Side-chain preferences of a nanobody against a bacterial N-acetyltransferase

The surface covered by the nanobody comprised several strands of an N-acetyltransferase from Bacilli, together with an adjoining loop and nearby helical residues. The structures and binding changes described here were all computed rather than measured. Residues are numbered sequentially along each chain, not by an antibody scheme.

The target sequence, possibly one domain of the protein, was: MEFKFVELGGDAFAFRYDENGKMLAEITWTILGDVMVMDHTYVSPDLRGQGVAKKILDRAADYAREQDLKMEPVCSYVVTAFERYKEYEDVKV

The starting nanobody was: QVQLQESGGGLVQPGGSLRLSCAASGDIFNIYEVGWYRQSPGKQRELVATINFRGSTNHVYSVKGRFTISRENAKNAWYLQMNSLKPEDTGVYYCHAGLDAEDDSWGQGTQVTVSS

This is the structural model for those sequences.
């Protein structure tokens, strides 16, 4: 599963997964200085039960590491994931 | 947790108009997308229109030019303006909120009846 980097305009960005011309997953953020403010995580019902929310968050976390950015968990999924998993300690604010 | 309450349904003659409302409460900042779905008797629930958190809209072909989805941020409310109503638009209309990850919420539905 390959997630594409998308510029949404202004200071907003996303990783998206599309299949057959239909967007099926995305995680979105806005940039504030060196912080990615993680505002939404979307997974289509068509992808339920495949762990896609964790996979796309992991992609965003890898991007943060690559770009020397931190992640502010605003989206409730990201809030919960940062509390549940220790692997995000290096990127969380 | 997000709670949705629909209103604005009723009986209307063909060619008439209705405005459906969907009010949200609870964790409303987690709403990624709101959609209107409808279910006619004996048929599956079908998508009518969506609007995402960035204001991007989509309408299915059968309602294009007749129905308009919109949002009012100050009231945490979404609307479906339905013009030029036809008998085939009859059904129960549901508000749906796509939330974080795989989560979602549905309203209870509001009846729309288009009949002479």
């Amino acid at each position: 599963m390959e997630f594409k980097f998308v510029e949404l305009g202004g200071d907003a960005f996303a990783f998206r997964y599309d299949e057959n011309g239909k967007m099926l997953a995305e995680i979105t953020w806005t940039i504030l200085g060196d912080v990615m403010v993680m505002d939404h995580t979307y997974v289509s019902p068509d992808l339920r039960g495949q762990g896609v929310a964790k996979k796309i968050l992991d992609r965003a976390a890898d991007y943060a590491r690559e770009q020397d950015l931190k992640m502010e968990p605003v989206c409730s999924y990201v809030v919960t994931a940062f509390e549940r998993y220790k692997e995000y300690e290096d990127v969380k604010v | 947790q997000v709670q949705l309450q629909e209103s604005g349904g009723g009986l209307v003659q063909p060619g008439g108009s209705l405005r459906l409302s969907c009010a949200a409460s609870g964790d409303i900042f987690n709403i990624y997308e709101v959609g209107w779905y409808r279910q006619s008797p004996g048929k599956q629930r079908e998508l009518v229109a969506t609007i995402n958190f960035r204001g991007s809209t989509n309408h299915v072909y059968s309602v294009k030019g007749r129905f308009t989805i919109s949002r009012e941020n100050a009231k945490n409310a979404w609307y479906l303006q339905m013009n030029s109503l036809k008998p085939e638009d009859t059904g129960v209309y549901y508000c749906h909120a796509g939330l974080d990850a795989e989560d979602d919420s549905w309203g209870q539905g509001t009846q729309v009846t288009v009949s002479s």

In round 1, where the binder's Asp100Asn was made in CDR3, predicted affinity climbed. Aspartate had packed against the target's Cys75 and Ser76, hydrogen bonding to both the backbone and side chain of Ser76. Asparagine kept the Cys75 contact and one bond to Ser76, and gained a bond to the target's Thr41 backbone. Its amide can donate hydrogen bonds as a carboxylate cannot, which may explain the gain. The substitution was carried forward.

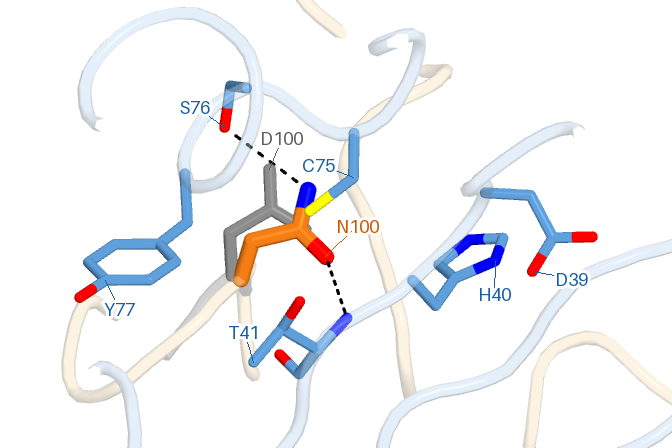
Asp100Asn, with the old side chain gray, the new one orange, and target residues including Thr41, Cys75 and Ser76 blue. Dashes in these pictures mark polar contacts in a single prediction; a bond that most other predictions lack is treated as absent in the text.

Round 2 tried Ala101Val with Glu102Tyr in CDR3, and modelled binding dropped steeply. The binder's Ala101 had formed backbone-to-backbone hydrogen bonds with the target's Thr41 and Val43 and packed against Tyr77. Glu102 had rested on the target's Val43 and Arg48 and bonded to the Gly49 backbone. The variant could not be placed reliably; added bulk may have disturbed the backbone pairing, but either substitution could have been responsible.

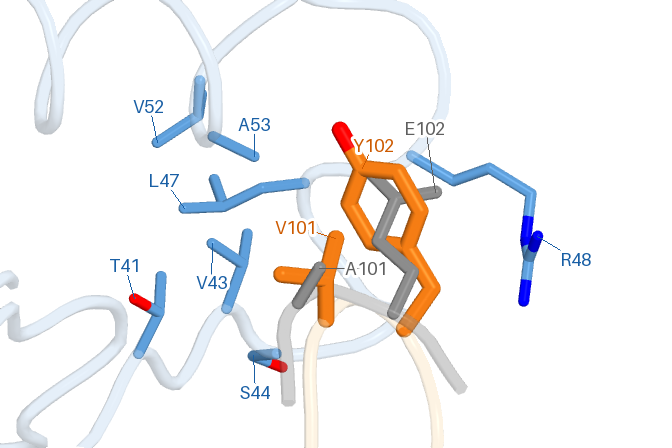
Ala101Val and Glu102Tyr near the target's Thr41, Val43 and Arg48.

Against the best design so far, Ala101Phe in round 3 was predicted to leave a much poorer binder. No dependable binding arrangement emerged. Backbone pairing holds two chains close together, so there was probably room for a methyl group beside the target's Tyr77, but not for a ring.

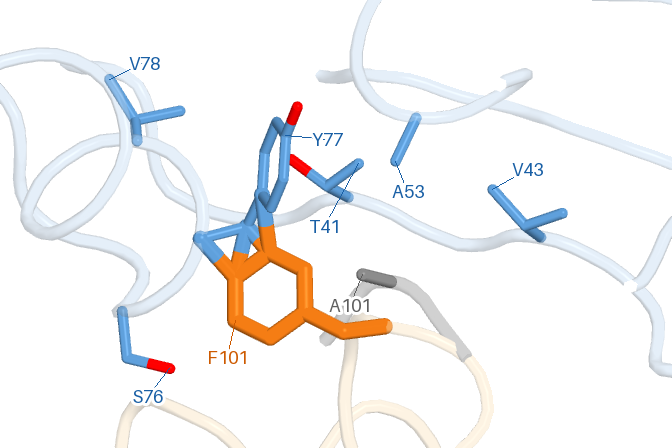
Ala101Phe beside the target's Thr41, Val43 and Tyr77.

The binder with Phe29Pro and Tyr32Leu in CDR1, in round 4, was predicted to underperform the best design so far by a wide margin. Phe29 had only grazed the target's His40, whereas Tyr32 had packed against Glu26, His40 and Tyr42 and hydrogen bonded to Glu26. Leucine lacks both ring and hydroxyl, and proline restricts the backbone. With the variant's position uncertain, these possible causes could not be separated.

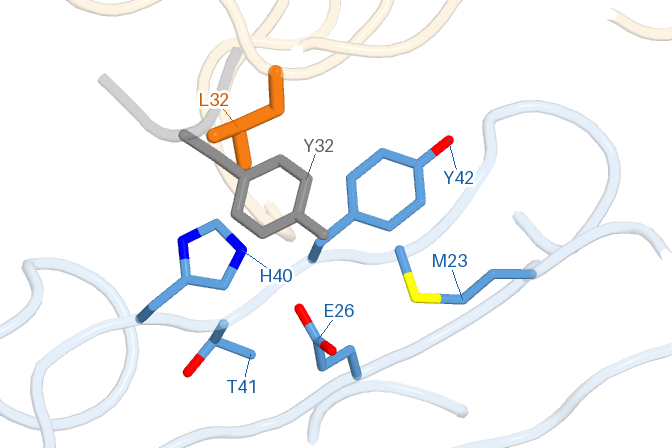
Tyr32Leu near the target's Glu26, His40 and Tyr42.

Where Phe29His in CDR1 and Phe53Leu in CDR2 were made, in round 5, computed affinity fell sharply. The binder's Phe53 had lain against the target's Thr28 and His40, a flat contact that leucine might reproduce poorly. However, the variant had no trustworthy placement, and the change at the lightly engaged position 29 may also have contributed.

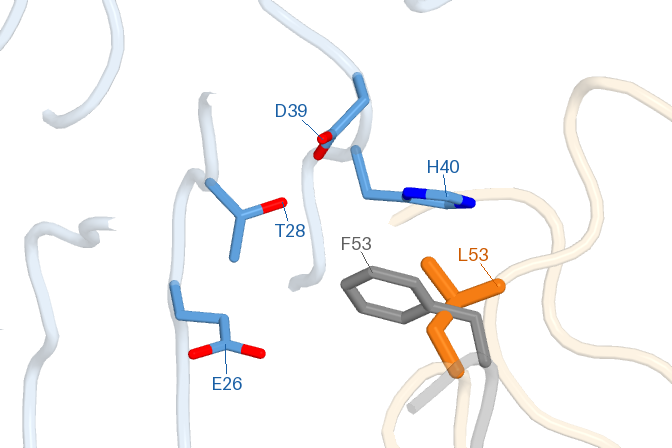
Phe53Leu, laid onto the earlier pose, near the target's Thr28 and His40.

Round 6 tried Asn100Leu, and modelled binding dropped heavily, leaving the complex ill defined. Leucine resembles asparagine in size but cannot form its side-chain hydrogen bonds. A bulky hydrocarbon was presumably ill suited to the polar groups of the target's Thr41 and Ser76.

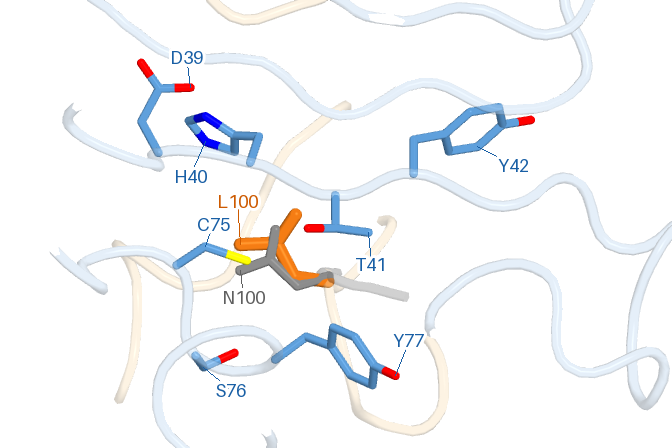
Asn100Leu, laid onto the earlier pose, near the target's Thr41, Cys75 and Ser76.

In round 7, Glu102Ser was predicted to leave a far poorer binder than the best design so far. The new contacts could not be established. Serine was probably too short to lie along the target's Val43 and Arg48 and reach the Gly49 backbone, and it also gave up a negative charge near the arginine.

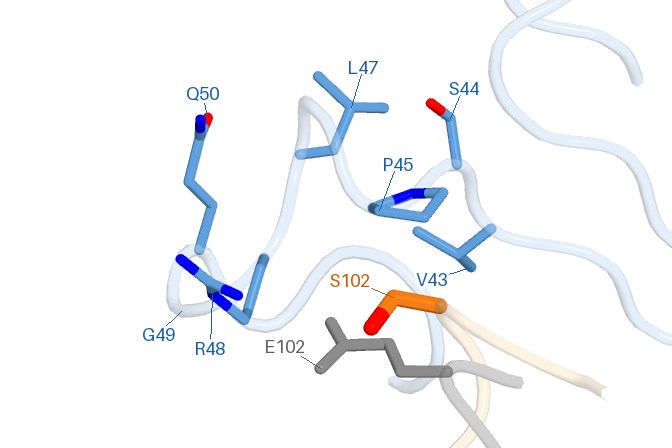
Glu102Ser beside the target's Val43, Arg48 and Gly49.

The binder with Tyr32Lys, in round 8, was expected to fall far short of the best design so far. Lysine could in principle pair with the target's Glu26, yet no convincing complex was obtained. A flexible, charged chain apparently could not replace a ring packed against the target's His40 and Tyr42.

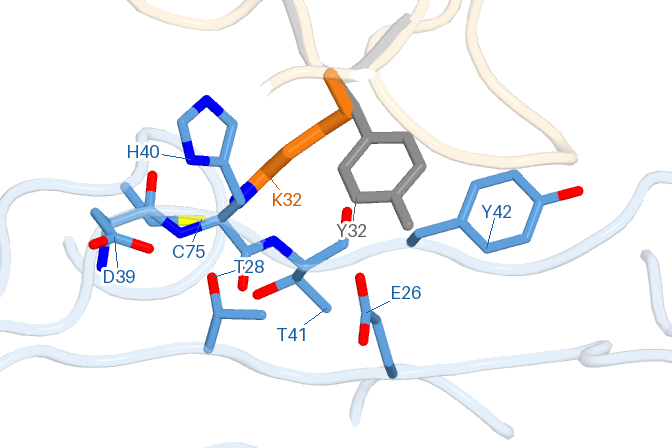
Tyr32Lys, laid onto the earlier pose, near the target's Glu26, His40 and Tyr42.

Where Phe53Thr was made, in round 9, predicted affinity declined steeply. The binder's position became uncertain, plausibly because a short, branched side chain could not cover the target's Thr28 and His40 as the ring had.

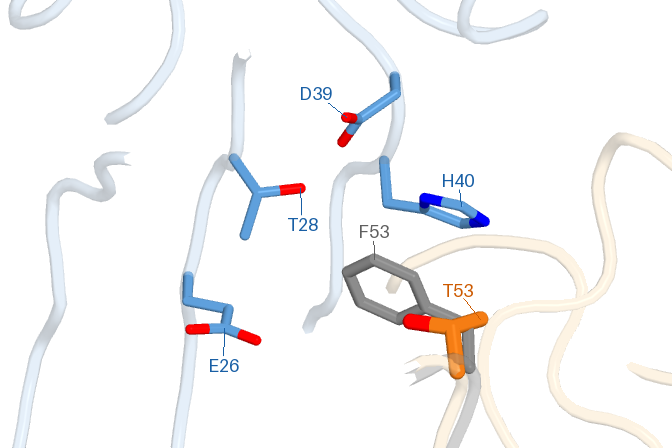
Phe53Thr, laid onto the earlier pose, near the target's Thr28 and His40.

Round 10 tried Ile31Phe in CDR1 with Glu102Asp, and modelled binding dropped greatly, without a reliable structure. The binder's Ile31 had bonded through its backbone to the target's His40, and a larger side chain might have shifted it. Aspartate kept the charge at 102 but shortened the reach toward the target's Gly49. Neither effect was isolated.

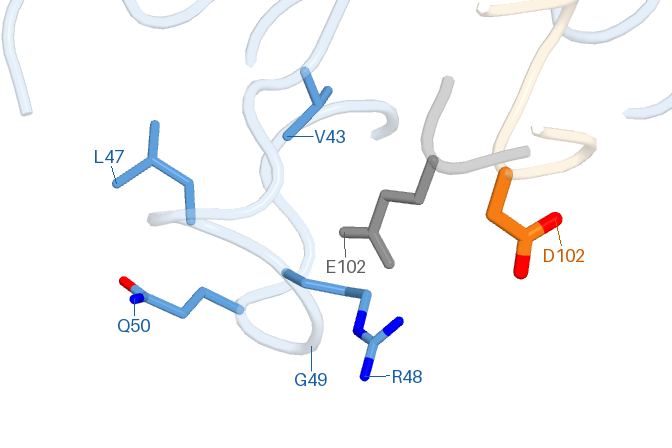
Glu102Asp, laid onto the earlier pose, near the target's Val43, Arg48 and Gly49.

Against the best design so far, Phe53Tyr with Gly98Ala in round 11 was predicted to give a better binder. Tyrosine retained the packing on the target's Thr28 and His40 and added a hydrogen bond to Thr28. In CDR3, Gly98 had made no lasting contact, whereas alanine packed against the target's Tyr42. Either small addition could account for the gain, and both were carried forward.

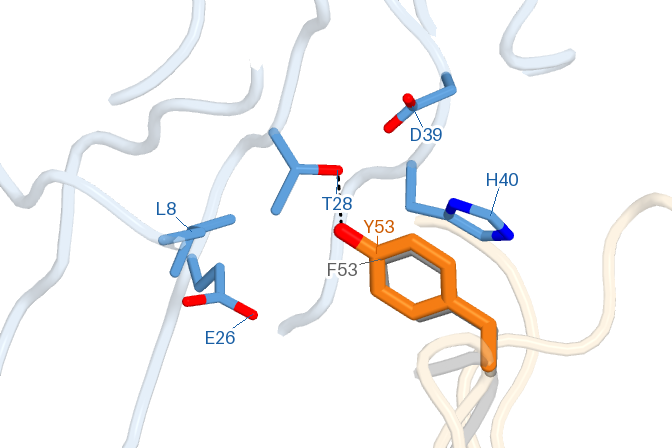
Phe53Tyr beside the target's Thr28 and His40.

The binder with Asn100Phe and Ala101Tyr, in round 12, was predicted to underperform the best design so far severely. Its placement was unresolved. Two rings probably crowded the segment that had bonded to the target's Thr41, Val43 and Ser76, consistent with round 3, although their separate effects were unknown.

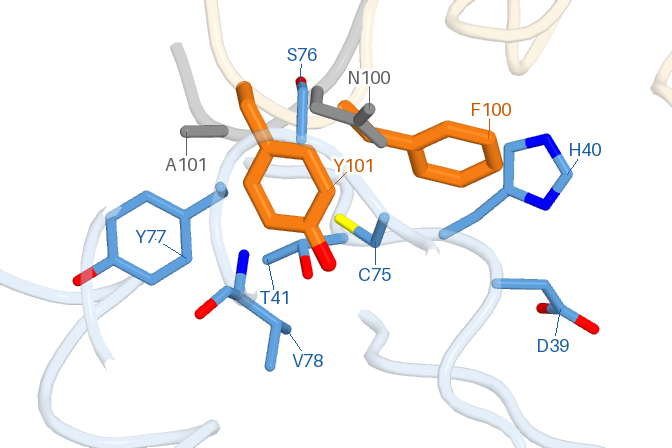
Asn100Phe and Ala101Tyr, laid onto the earlier pose, near the target's Thr41, Ser76 and Tyr77.

Where Asn30His in CDR1 and Asn100Asp were made, in round 13, computed affinity was roughly preserved. Histidine packed against the target's Ser76, which Asn30 had only brushed. Aspartate recovered its original contacts with Ser76 and lost the bond to the Thr41 backbone. The histidine may have offset the reversal of round 1, but it was not tried alone. Neither substitution was kept.

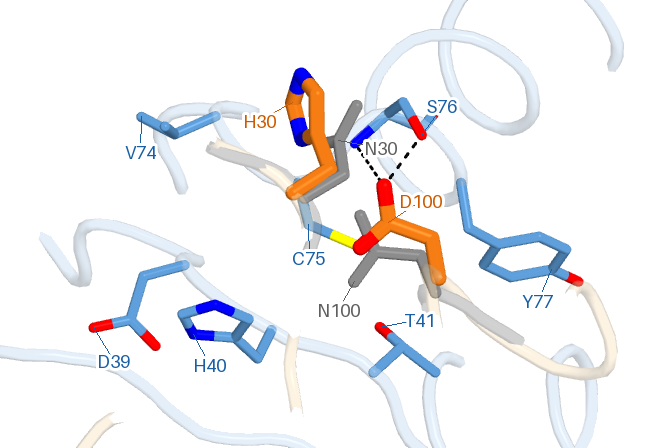
Asn30His and Asn100Asp near the target's Thr41, Cys75 and Ser76.

Round 14 tried Tyr32Met, and modelled binding dropped sharply. By then the binder's Tyr32 packed against the target's Met23 as well as Glu26, His40 and Tyr42, and still bonded to Glu26. The variant gave no credible arrangement, suggesting that hydrophobicity could not stand in for the ring and its hydroxyl.

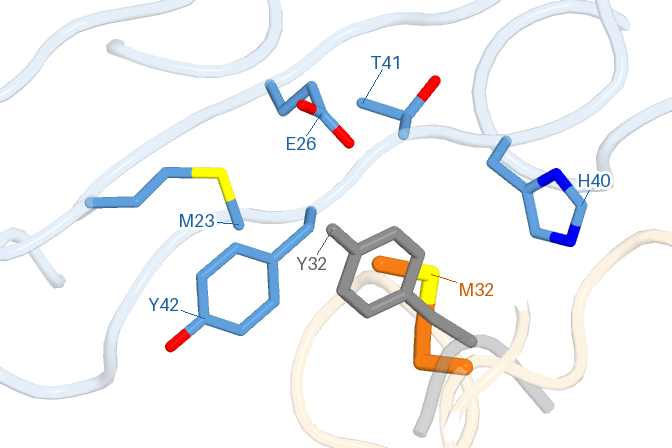
Tyr32Met near the target's Met23, Glu26, His40 and Tyr42.

In round 15, Asn100Ile was predicted to leave a much poorer binder than the best design so far. Its contacts were indeterminate. Like leucine, isoleucine probably brought too much nonpolar bulk to the space between the target's Thr41 and Ser76.

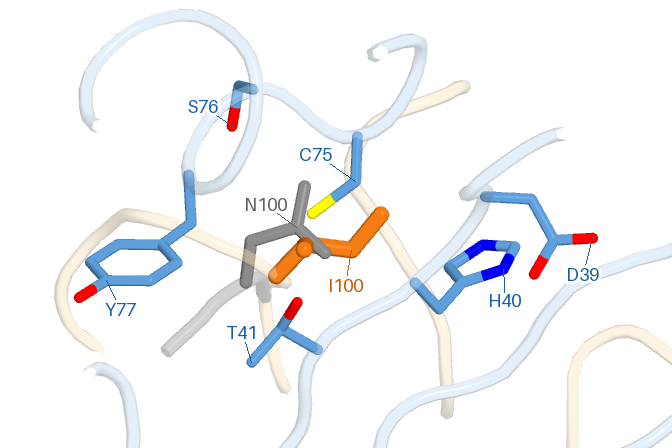
Asn100Ile, laid onto the earlier pose, near the target's Thr41, Cys75 and Ser76.

The binder with Asn100Thr and Ala101Val, in round 16, was expected to bind far more weakly than the best design so far. It could not be positioned with confidence. Both residues branch close to the backbone and may have hindered pairing with the target's Thr41 and Val43, though neither was tested alone.

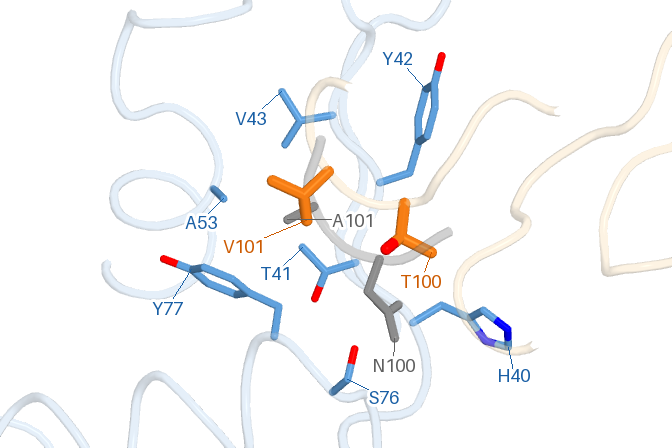
Asn100Thr and Ala101Val near the target's Thr41, Val43 and Tyr77.

Where Ser56Arg in CDR2 and Asn100Ala were made, in round 17, predicted affinity climbed. Position 56 made no persistent contact before or after. Alanine gave up the asparagine's contacts with the target's Thr41, Cys75 and Ser76 and packed against Tyr77 instead. Elsewhere, the binder's Asn30 gained a hydrogen bond to the Ser76 backbone, while its Asp104 lost a salt bridge to the target's Arg48. A smaller residue may have let the loops settle differently, but the contacts did not clearly explain the gain, and neither substitution could be credited alone. Both were kept.

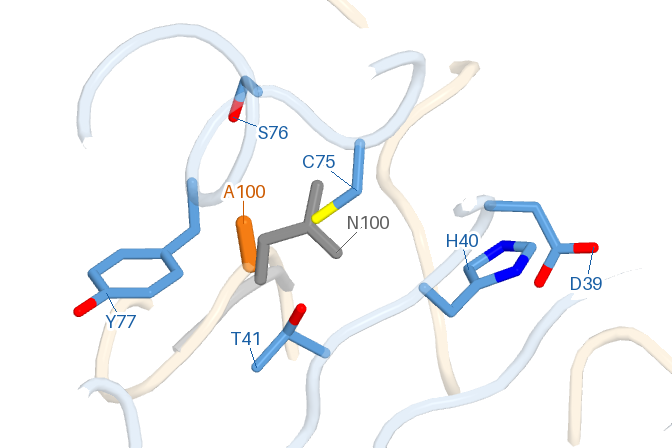
Asn100Ala near the target's Thr41, Ser76 and Tyr77.

This was the best design overall, carrying Phe53Tyr, Ser56Arg, Gly98Ala and Asp100Ala relative to the start. It was predicted to bind far better than the starting nanobody, through a confidently modelled interface.

Its sequence was: QVQLQESGGGLVQPGGSLRLSCAASGDIFNIYEVGWYRQSPGKQRELVATINYRGRTNHVYSVKGRFTISRENAKNAWYLQMNSLKPEDTGVYYCHAALAAEDDSWGQGTQVTVSS

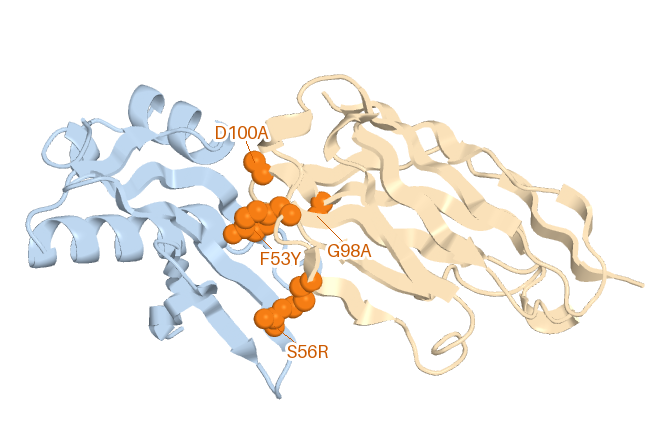
The final complex, with the target pale blue, the binder pale orange and side chains differing from the start as orange spheres.

Taken together, the predictions favored a binder with two aromatic residues flanking the target's His40: tyrosine at 32, bonding to Glu26, and tyrosine or phenylalanine at 53, against Thr28. In CDR3, they favored alanine at 101, whose backbone paired with the target's Thr41 and Val43, and the long side chain of glutamate at 102, reaching past Arg48 to Gly49. Position 100 accommodated alanine or a compact polar residue, asparagine or aspartate, so its side-chain hydrogen bonds appeared dispensable. The binder's Asn30, Ile31, Arg54 and Ala98 supplied further contacts, with the target's Ser76, His40, Leu8 and Tyr42 respectively. The predictions argued against removing the ring at 32 or 53, shortening 102, enlarging 101, or placing bulky hydrophobic side chains at 100.